Engineer: The target is a DUF4177 domain-containing protein from Gemmataceae: MRMFAAVAMSAAVWLVTPEGTASAQEKAAVKWEYAELSFRGAPARPAGKDKDGNEVPATEGTLAIHWTTGDEDLSVKGWDELAKKLKVELKKDSSAVSQKIQVLNGLGAAGWEVVDLQAPIAQPGGFGGPGGGAAARVLMTRMLFKRRVP

The starting minibinder is: GVNDEFQALVDNFKANADTMTQQQLDDFLDDLGELLERQPDRKVLRKWRKKVRKLRDVIYKTSDNVDAVLALTIAIYMVANAITYYDALEAAAA

Predicted starting complex, target first:
Amino acid sequence: MRMFAAVAMSAAVWLVTPEGTASAQEKAAVKWEYAELSFRGAPARPAGKDKDGNEVPATEGTLAIHWTTGDEDLSVKGWDELAKKLKVELKKDSSAVSQKIQVLNGLGAAGWEVVDLQAPIAQPGGFGGPGGGAAARVLMTRMLFKRRVP
Amino acid sequence: GVNDEFQALVDNFKANADTMTQQQLDDFLDDLGELLERQPDRKVLRKWRKKVRKLRDVIYKTSDNVDAVLALTIAIYMVANAITYYDALEAAAA
Repeated sequence: MRMFAAVAMSAAVWLVTPEGTASAQEKAAVKWEYAELSFRGAPARPAGKDKDGNEVPATEGTLAIHWTTGDEDLSVKGWDELAKKLKVELKKDSSAVSQKIQVLNGLGAAGWEVVDLQAPIAQPGGFGGPGGGAAARVLMTRMLFKRRVP
Repeated sequence: GVNDEFQALVDNFKANADTMTQQQLDDFLDDLGELLERQPDRKVLRKWRKKVRKLRDVIYKTSDNVDAVLALTIAIYMVANAITYYDALEAAAA
């Protein structure tokens, strides 16, 4: 048997061998990257008539979504648009809620883990007077993610 | 008057929508709320709703500021709520 080849027990074997290389990789500081998903919206309102019989056209719902990483800063109006930018395939005819969940599942598949969730605390119901304070009551949901950097 | 102040808000929003920060958008909605607290009559409020809706349509097409589009949707609903509140006050007074 070739003792020299088998004896790759030299310092090179223990210090720079696959085991040594793996140990160096294992001892390397674990690096994390972080990302934030934040979103809020206003619901759609159907067409109708006011008290005086005047036509009021429908208003489409609005969603504002921000996905921010160290490398990206995306602003989109829908979960389908975010899915396209993140290359997450959505099931056909999915609801907005289902699309959101599918985007989150896609982030998980890419290695992102949620580490904090700040859901809106229910705002006390008061709008002072007519229409006042409505904007202050649209709270943003924020989700902080982390992922290992390879 | 209240109409002139409302028109100034709309004109300022239109001119600055692309760069409005969340604080500036919140300030816009607070300012609109203050104008609504002056209880303009329903004809004025219907005109305001129409103007905000038109502004939203323009900003939706011309701006990448998704938060600005949302703020204008909220503004439409604030004006609509003011009309409904006004109607409720009238019904109670009858």

Analyst: All structures and changes in binding here are predictions, not measurements.

Engineer: Do the binder replacements R42N, R49F and I74V weaken the interaction with the target?

Analyst: Yes, they are predicted to weaken it greatly. In the starting binder, Ile74 rests against target Val138, Arg49 lies on target Val56, and Arg42 sits near the like charge of target Lys51. Removing that repulsion might be outweighed by disturbed packing, but the variant has no reliable modelled placement to show this.

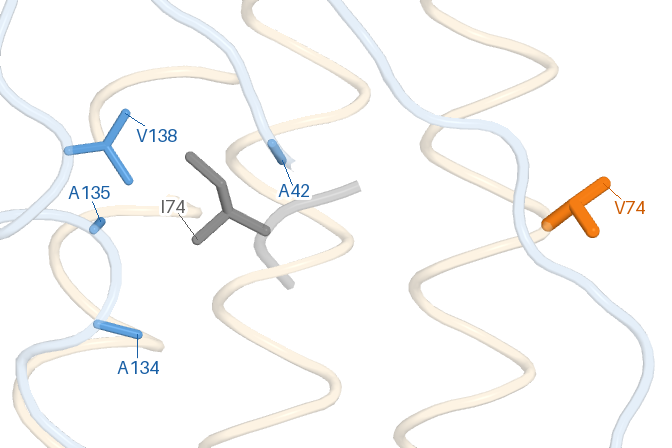
I74V is overlaid on the earlier pose near target Ala42 and Val138, with the old side chain gray, the new one orange and target residues blue. Dashes in these pictures mark polar contacts in a single prediction; a bond that most other predictions lack is treated as absent in the text.

Engineer: Is the variant with R53V and R56Y a stronger binder than the start, or a weaker one?

Analyst: A much weaker one, by prediction. The two binder arginines on helix 3 hydrogen-bond to the target stretch from Pro57 to Glu60, mostly through its backbone. Valine has no side-chain donor and tyrosine has a different geometry, so those bonds may suffer, though the new binding arrangement is uncertain.

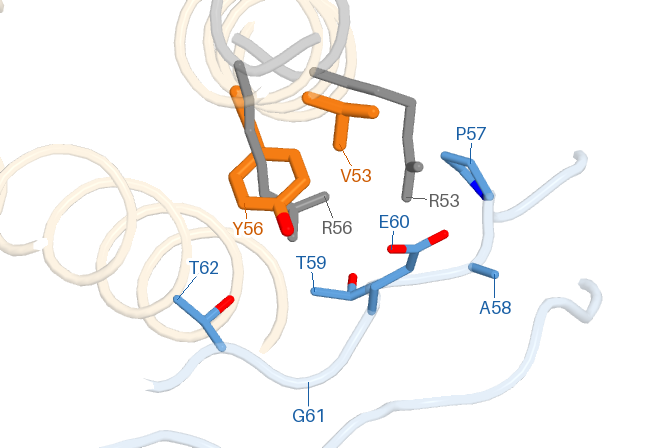
R53V and R56Y are shown beside target Pro57 through Thr62.

Engineer: How would G33K with A80Q change the interaction?

Analyst: They would be expected to strengthen it, so this becomes the working design. Binder Lys33 grazes target Pro130, where glycine had no lasting contact. Binder Gln80 brushes target Arg45, as alanine did, and also Val56. Such light contacts explain little; replacing glycine may also steady helix 2.

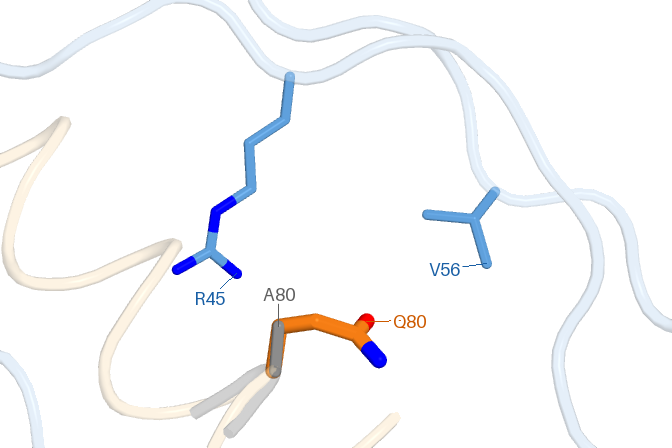
A80Q is shown with target Arg45 and Val56.

Engineer: Do Q22W and L70H weaken the interaction?

Analyst: Yes, predicted binding falls sharply. Binder Gln22 hydrogen-bonds to target Arg40, while binder Leu70, on helix 4, nestles among target Arg40, Gly41, Ala42, Thr62 and Ala64. The variant cannot be placed with confidence. A polar histidine may suit that patch poorly, but the bulky tryptophan could also be responsible.

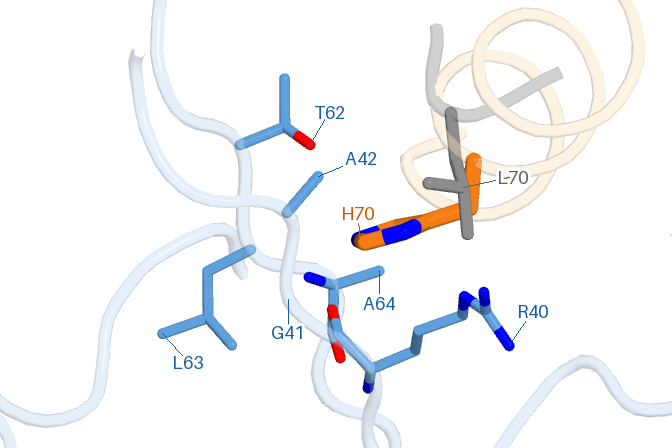
L70H is shown among target Arg40, Gly41, Ala42, Thr62 and Ala64.

Engineer: Is the variant with D26G, Y60R and Y77R stronger or weaker than the working design?

Analyst: Far weaker in the predictions, with no dependable bound structure. Binder Tyr77 lies against target Ala42, Pro43, Arg45 and Thr59 and bonds to the backbone there. Binder Tyr60 contacts target Lys77, and binder Asp26 only skims target Arg137. The new arginines would bring positive charge near target Arg45 and Lys77, which plausibly repels.

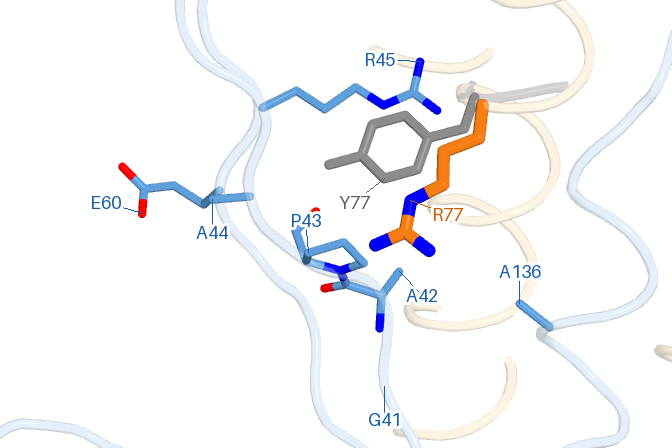
Y77R is overlaid on the earlier pose near target Ala42, Pro43 and Arg45.

Engineer: How would R49A, R53M and Y60D change the interaction?

Analyst: They would strengthen it, as modelled, and all three are carried forward. Binder Asp60 keeps the backbone hydrogen bond to target Lys77 and trades tyrosine's packing for a salt bridge. Binder Met53 still rests on target Pro57 but gives up arginine's hydrogen bonds, and Ala49 sheds only faint contacts. Elsewhere, binder Gln80 gains a hydrogen bond to target Arg45, while binder Asp67 loses its salt bridge to target Arg40. The new charge pair may help, but its effect is not isolated.

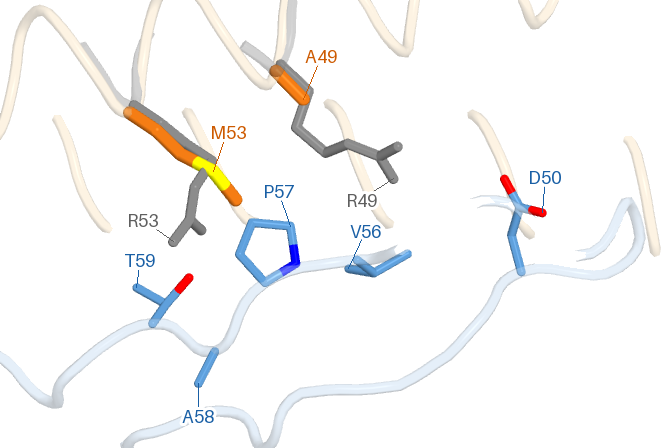
R53M and R49A are shown with target Asp50, Val56, Pro57 and Thr59.

Engineer: Does N81D weaken the interaction?

Analyst: No, the predicted interaction tightens, and N81D joins the working design. Binder Asn81 hydrogen-bonds to target Arg45; the similarly sized aspartate makes a salt bridge there, and also touches target Phe127 and bonds to its backbone. Binder Lys33, Leu36 and Glu37 now contact that phenylalanine too, although binder Tyr77 loses one bond to the target backbone. The charge may help settle this glycine-rich target loop against the binder.

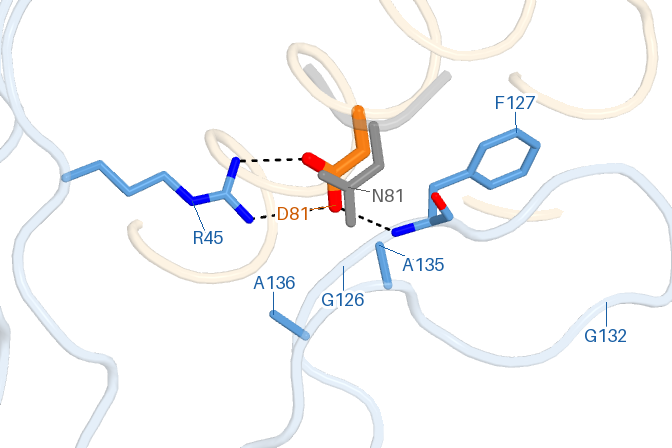
N81D is shown with target Arg45, Gly126 and Phe127.

Engineer: Do R46N and L70S make a stronger binder or a weaker one?

Analyst: A far weaker one, as computed. Binder Arg46 forms salt bridges with target Asp50 and Asp52, whereas asparagine holds no stable contact. Binder Ser70 hardly reaches the patch around target Arg40 and Thr62 that leucine covers. Losing both charge pairing and nonpolar bulk probably outweighs the salt bridges that appear elsewhere.

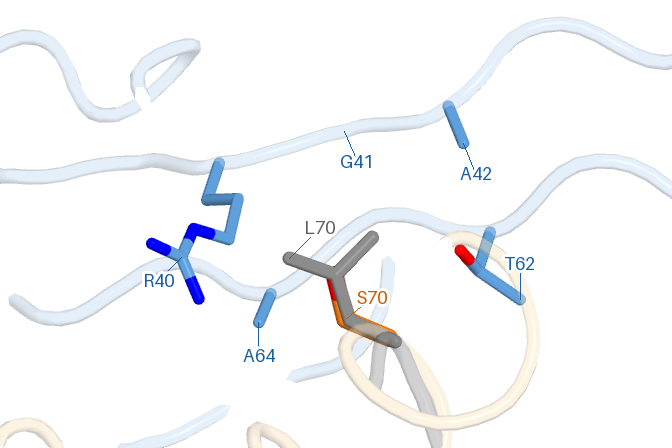
L70S is shown with target Arg40, Ala42, Thr62 and Ala64.

Engineer: How would D67I change the interaction?

Analyst: It is predicted to weaken it severely. In the current working design, binder Asp67 again pairs with target Arg40 and hydrogen-bonds to target His66. Isoleucine still touches the histidine but can make neither polar link. Binder Asp26 picks up a salt bridge to target Arg40, apparently without compensating, so the position of the acid seems to matter.

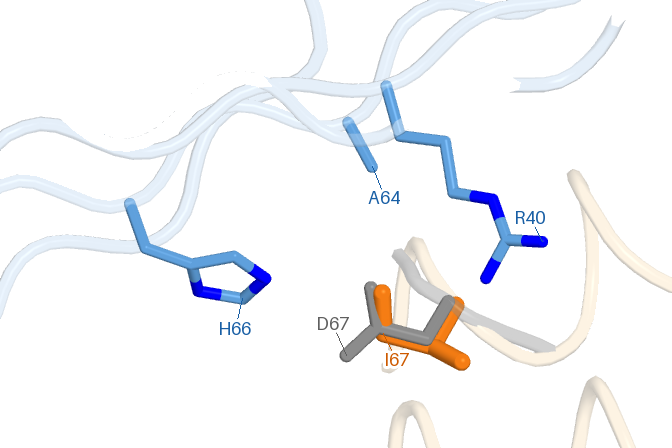
D67I is shown with target Arg40, Ala64 and His66.

Engineer: Do V69L, T73F and I74A weaken the interaction?

Analyst: Yes, by a wide predicted margin, and no trustworthy placement emerges. Binder Val69 and Thr73 both sit against target Thr62, with Thr73 hydrogen-bonding to it, and binder Ile74 contacts target Gly125 and Val138. The larger side chains may crowd the target threonine, while alanine may leave a gap.

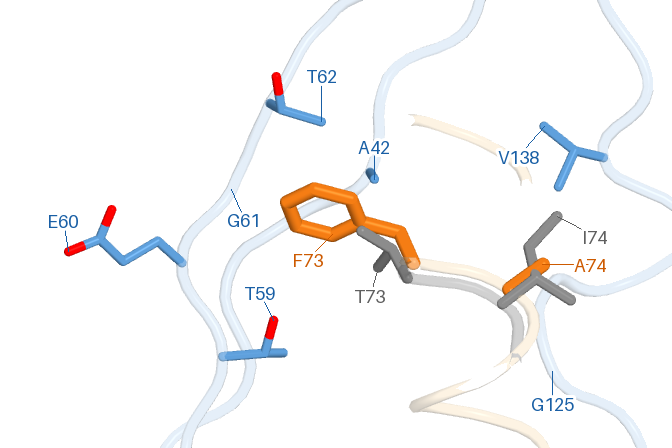
T73F and I74A are shown with target Ala42, Thr62, Gly125 and Val138.

Engineer: Which better describes the Y77I variant, stronger than the working design or weaker?

Analyst: Weaker, according to the prediction. Binder Ile77 keeps contact with target Arg45 but loses tyrosine's packing against target Ala42 and Thr59 and its hydrogen bond to the backbone of target Pro43. Hydrophobicity alone seems insufficient where the ring supplies reach and the hydroxyl can donate a bond.

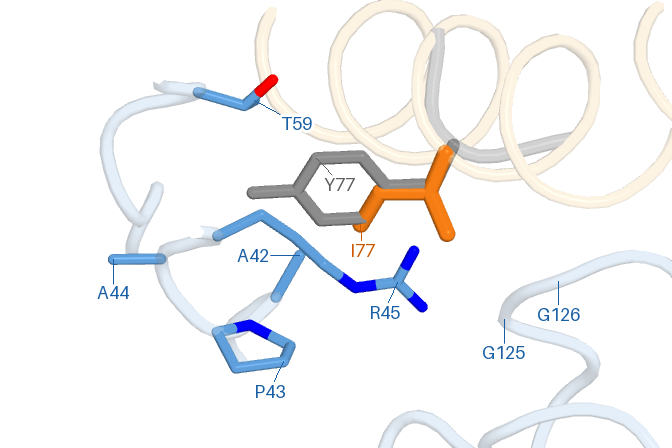
Y77I is shown with target Ala42, Pro43, Arg45 and Thr59.

Engineer: What would R46Y, M78D and Y85R do to the interaction?

Analyst: They would be expected to weaken it. Binder Tyr46 touches and hydrogen-bonds to target Asp50, but arginine's salt bridges are gone. Binder Met78 lies on target Gly126, and binder Tyr85 on target Gly128, Gly129 and Pro130; their charged replacements make no lasting contact. Helix 2 also loses some packing against target Phe127. Either the acidic site or the loop could account for the decline.

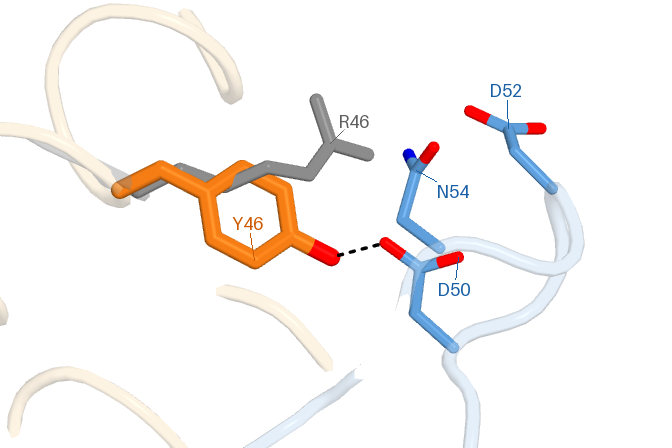
R46Y is shown with target Asp50, Asp52 and Asn54.

Engineer: Do I74Q and D81E weaken the interaction?

Analyst: Yes, the modelled interaction weakens. Binder Gln74 exchanges packing against target Gly125 and Val138 for hydrogen bonds to the backbone of target Ala134 and Ala136. Binder Glu81 keeps the salt bridge to target Arg45 but engages target Gly133 and Ala134 instead of Phe127. The new bonds may not repay the lost packing, since polar groups must shed water to form them.

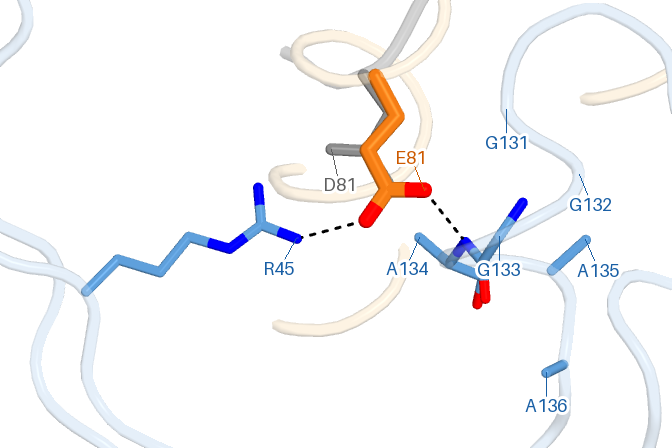
D81E is shown with target Arg45, Gly133 and Ala134.

Engineer: Is the D81W variant a stronger binder or a weaker one?

Analyst: A much weaker one is predicted. Binder Trp81 leans on target Gly132 and Gly133, abandoning aspartate's links to target Arg45 and Phe127. Binder Leu36 and Glu37 also lose loop contacts, though helix 2 gains others. This suggests that a compact acid serves the position better than aromatic bulk.

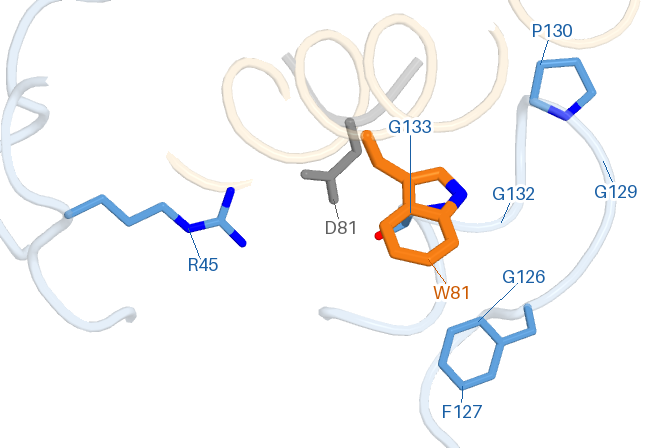
D81W is shown with target Arg45, Phe127, Gly132 and Gly133.

Engineer: How would E34Q change the interaction?

Analyst: It likely wouldn't change it, as predicted binding is about the same, and the working design keeps Glu34. Neither side chain at this helix 2 position makes a persistent target contact, which probably explains the tolerance.

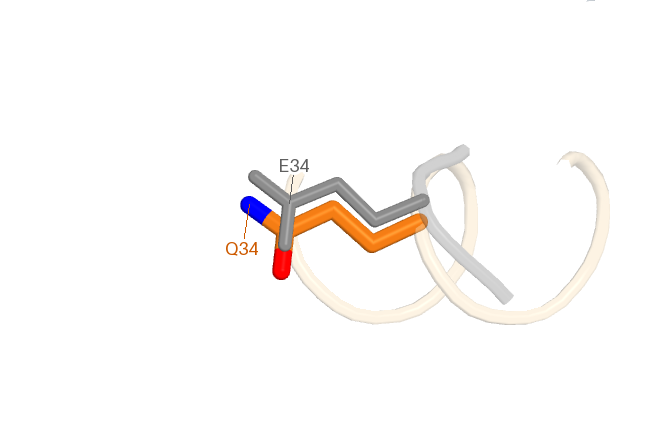
E34Q is shown with no target residue close enough to draw.

Engineer: Which design is best overall?

Analyst: The one carrying G33K, R49A, R53M, Y60D, A80Q and N81D, predicted to bind far better than the start: GVNDEFQALVDNFKANADTMTQQQLDDFLDDLKELLERQPDRKVLRKWAKKVMKLRDVIDKTSDNVDAVLALTIAIYMVQDAITYYDALEAAAA

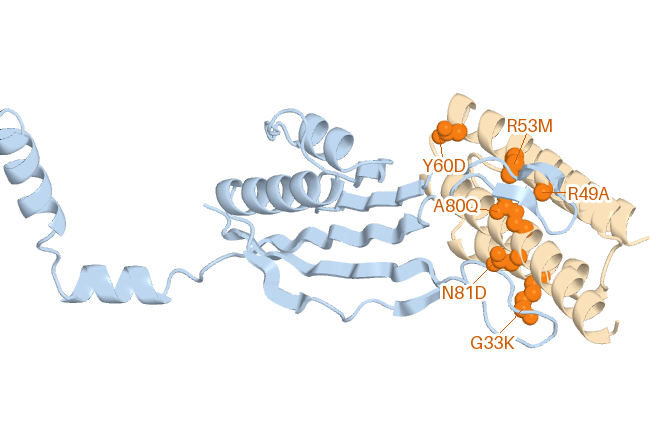
The whole final complex is shown with the target pale blue, the binder pale orange and side chains that differ from the start as orange spheres.

Engineer: What does this target want from a binder?

Analyst: The predictions favor an interface centered on binder helix 4. Single replacements give the clearest evidence: aspartate at 67 for target Arg40 and His66, aspartate at 81 for target Arg45 and Phe127, and tyrosine at 77 for packing and a bond to the backbone of target Pro43.

Grouped replacements give less certain support to nonpolar Leu70 and Ile74 on the binder, and to compact Val69 and Thr73 facing target Thr62. They also favor binder Met78 and Tyr85 against the glycine-rich loop, binder Arg46 opposite target Asp50 and Asp52, and binder Asp60 opposite target Lys77.

On the binder, the predictions argue against swapping the acids at 67 or 81 for hydrophobic residues, or removing the tyrosine at 77. More tentatively, they disfavor polar side chains at 70 and 74, extra bulk at 69 and 73, and positive charge at 60 and 77.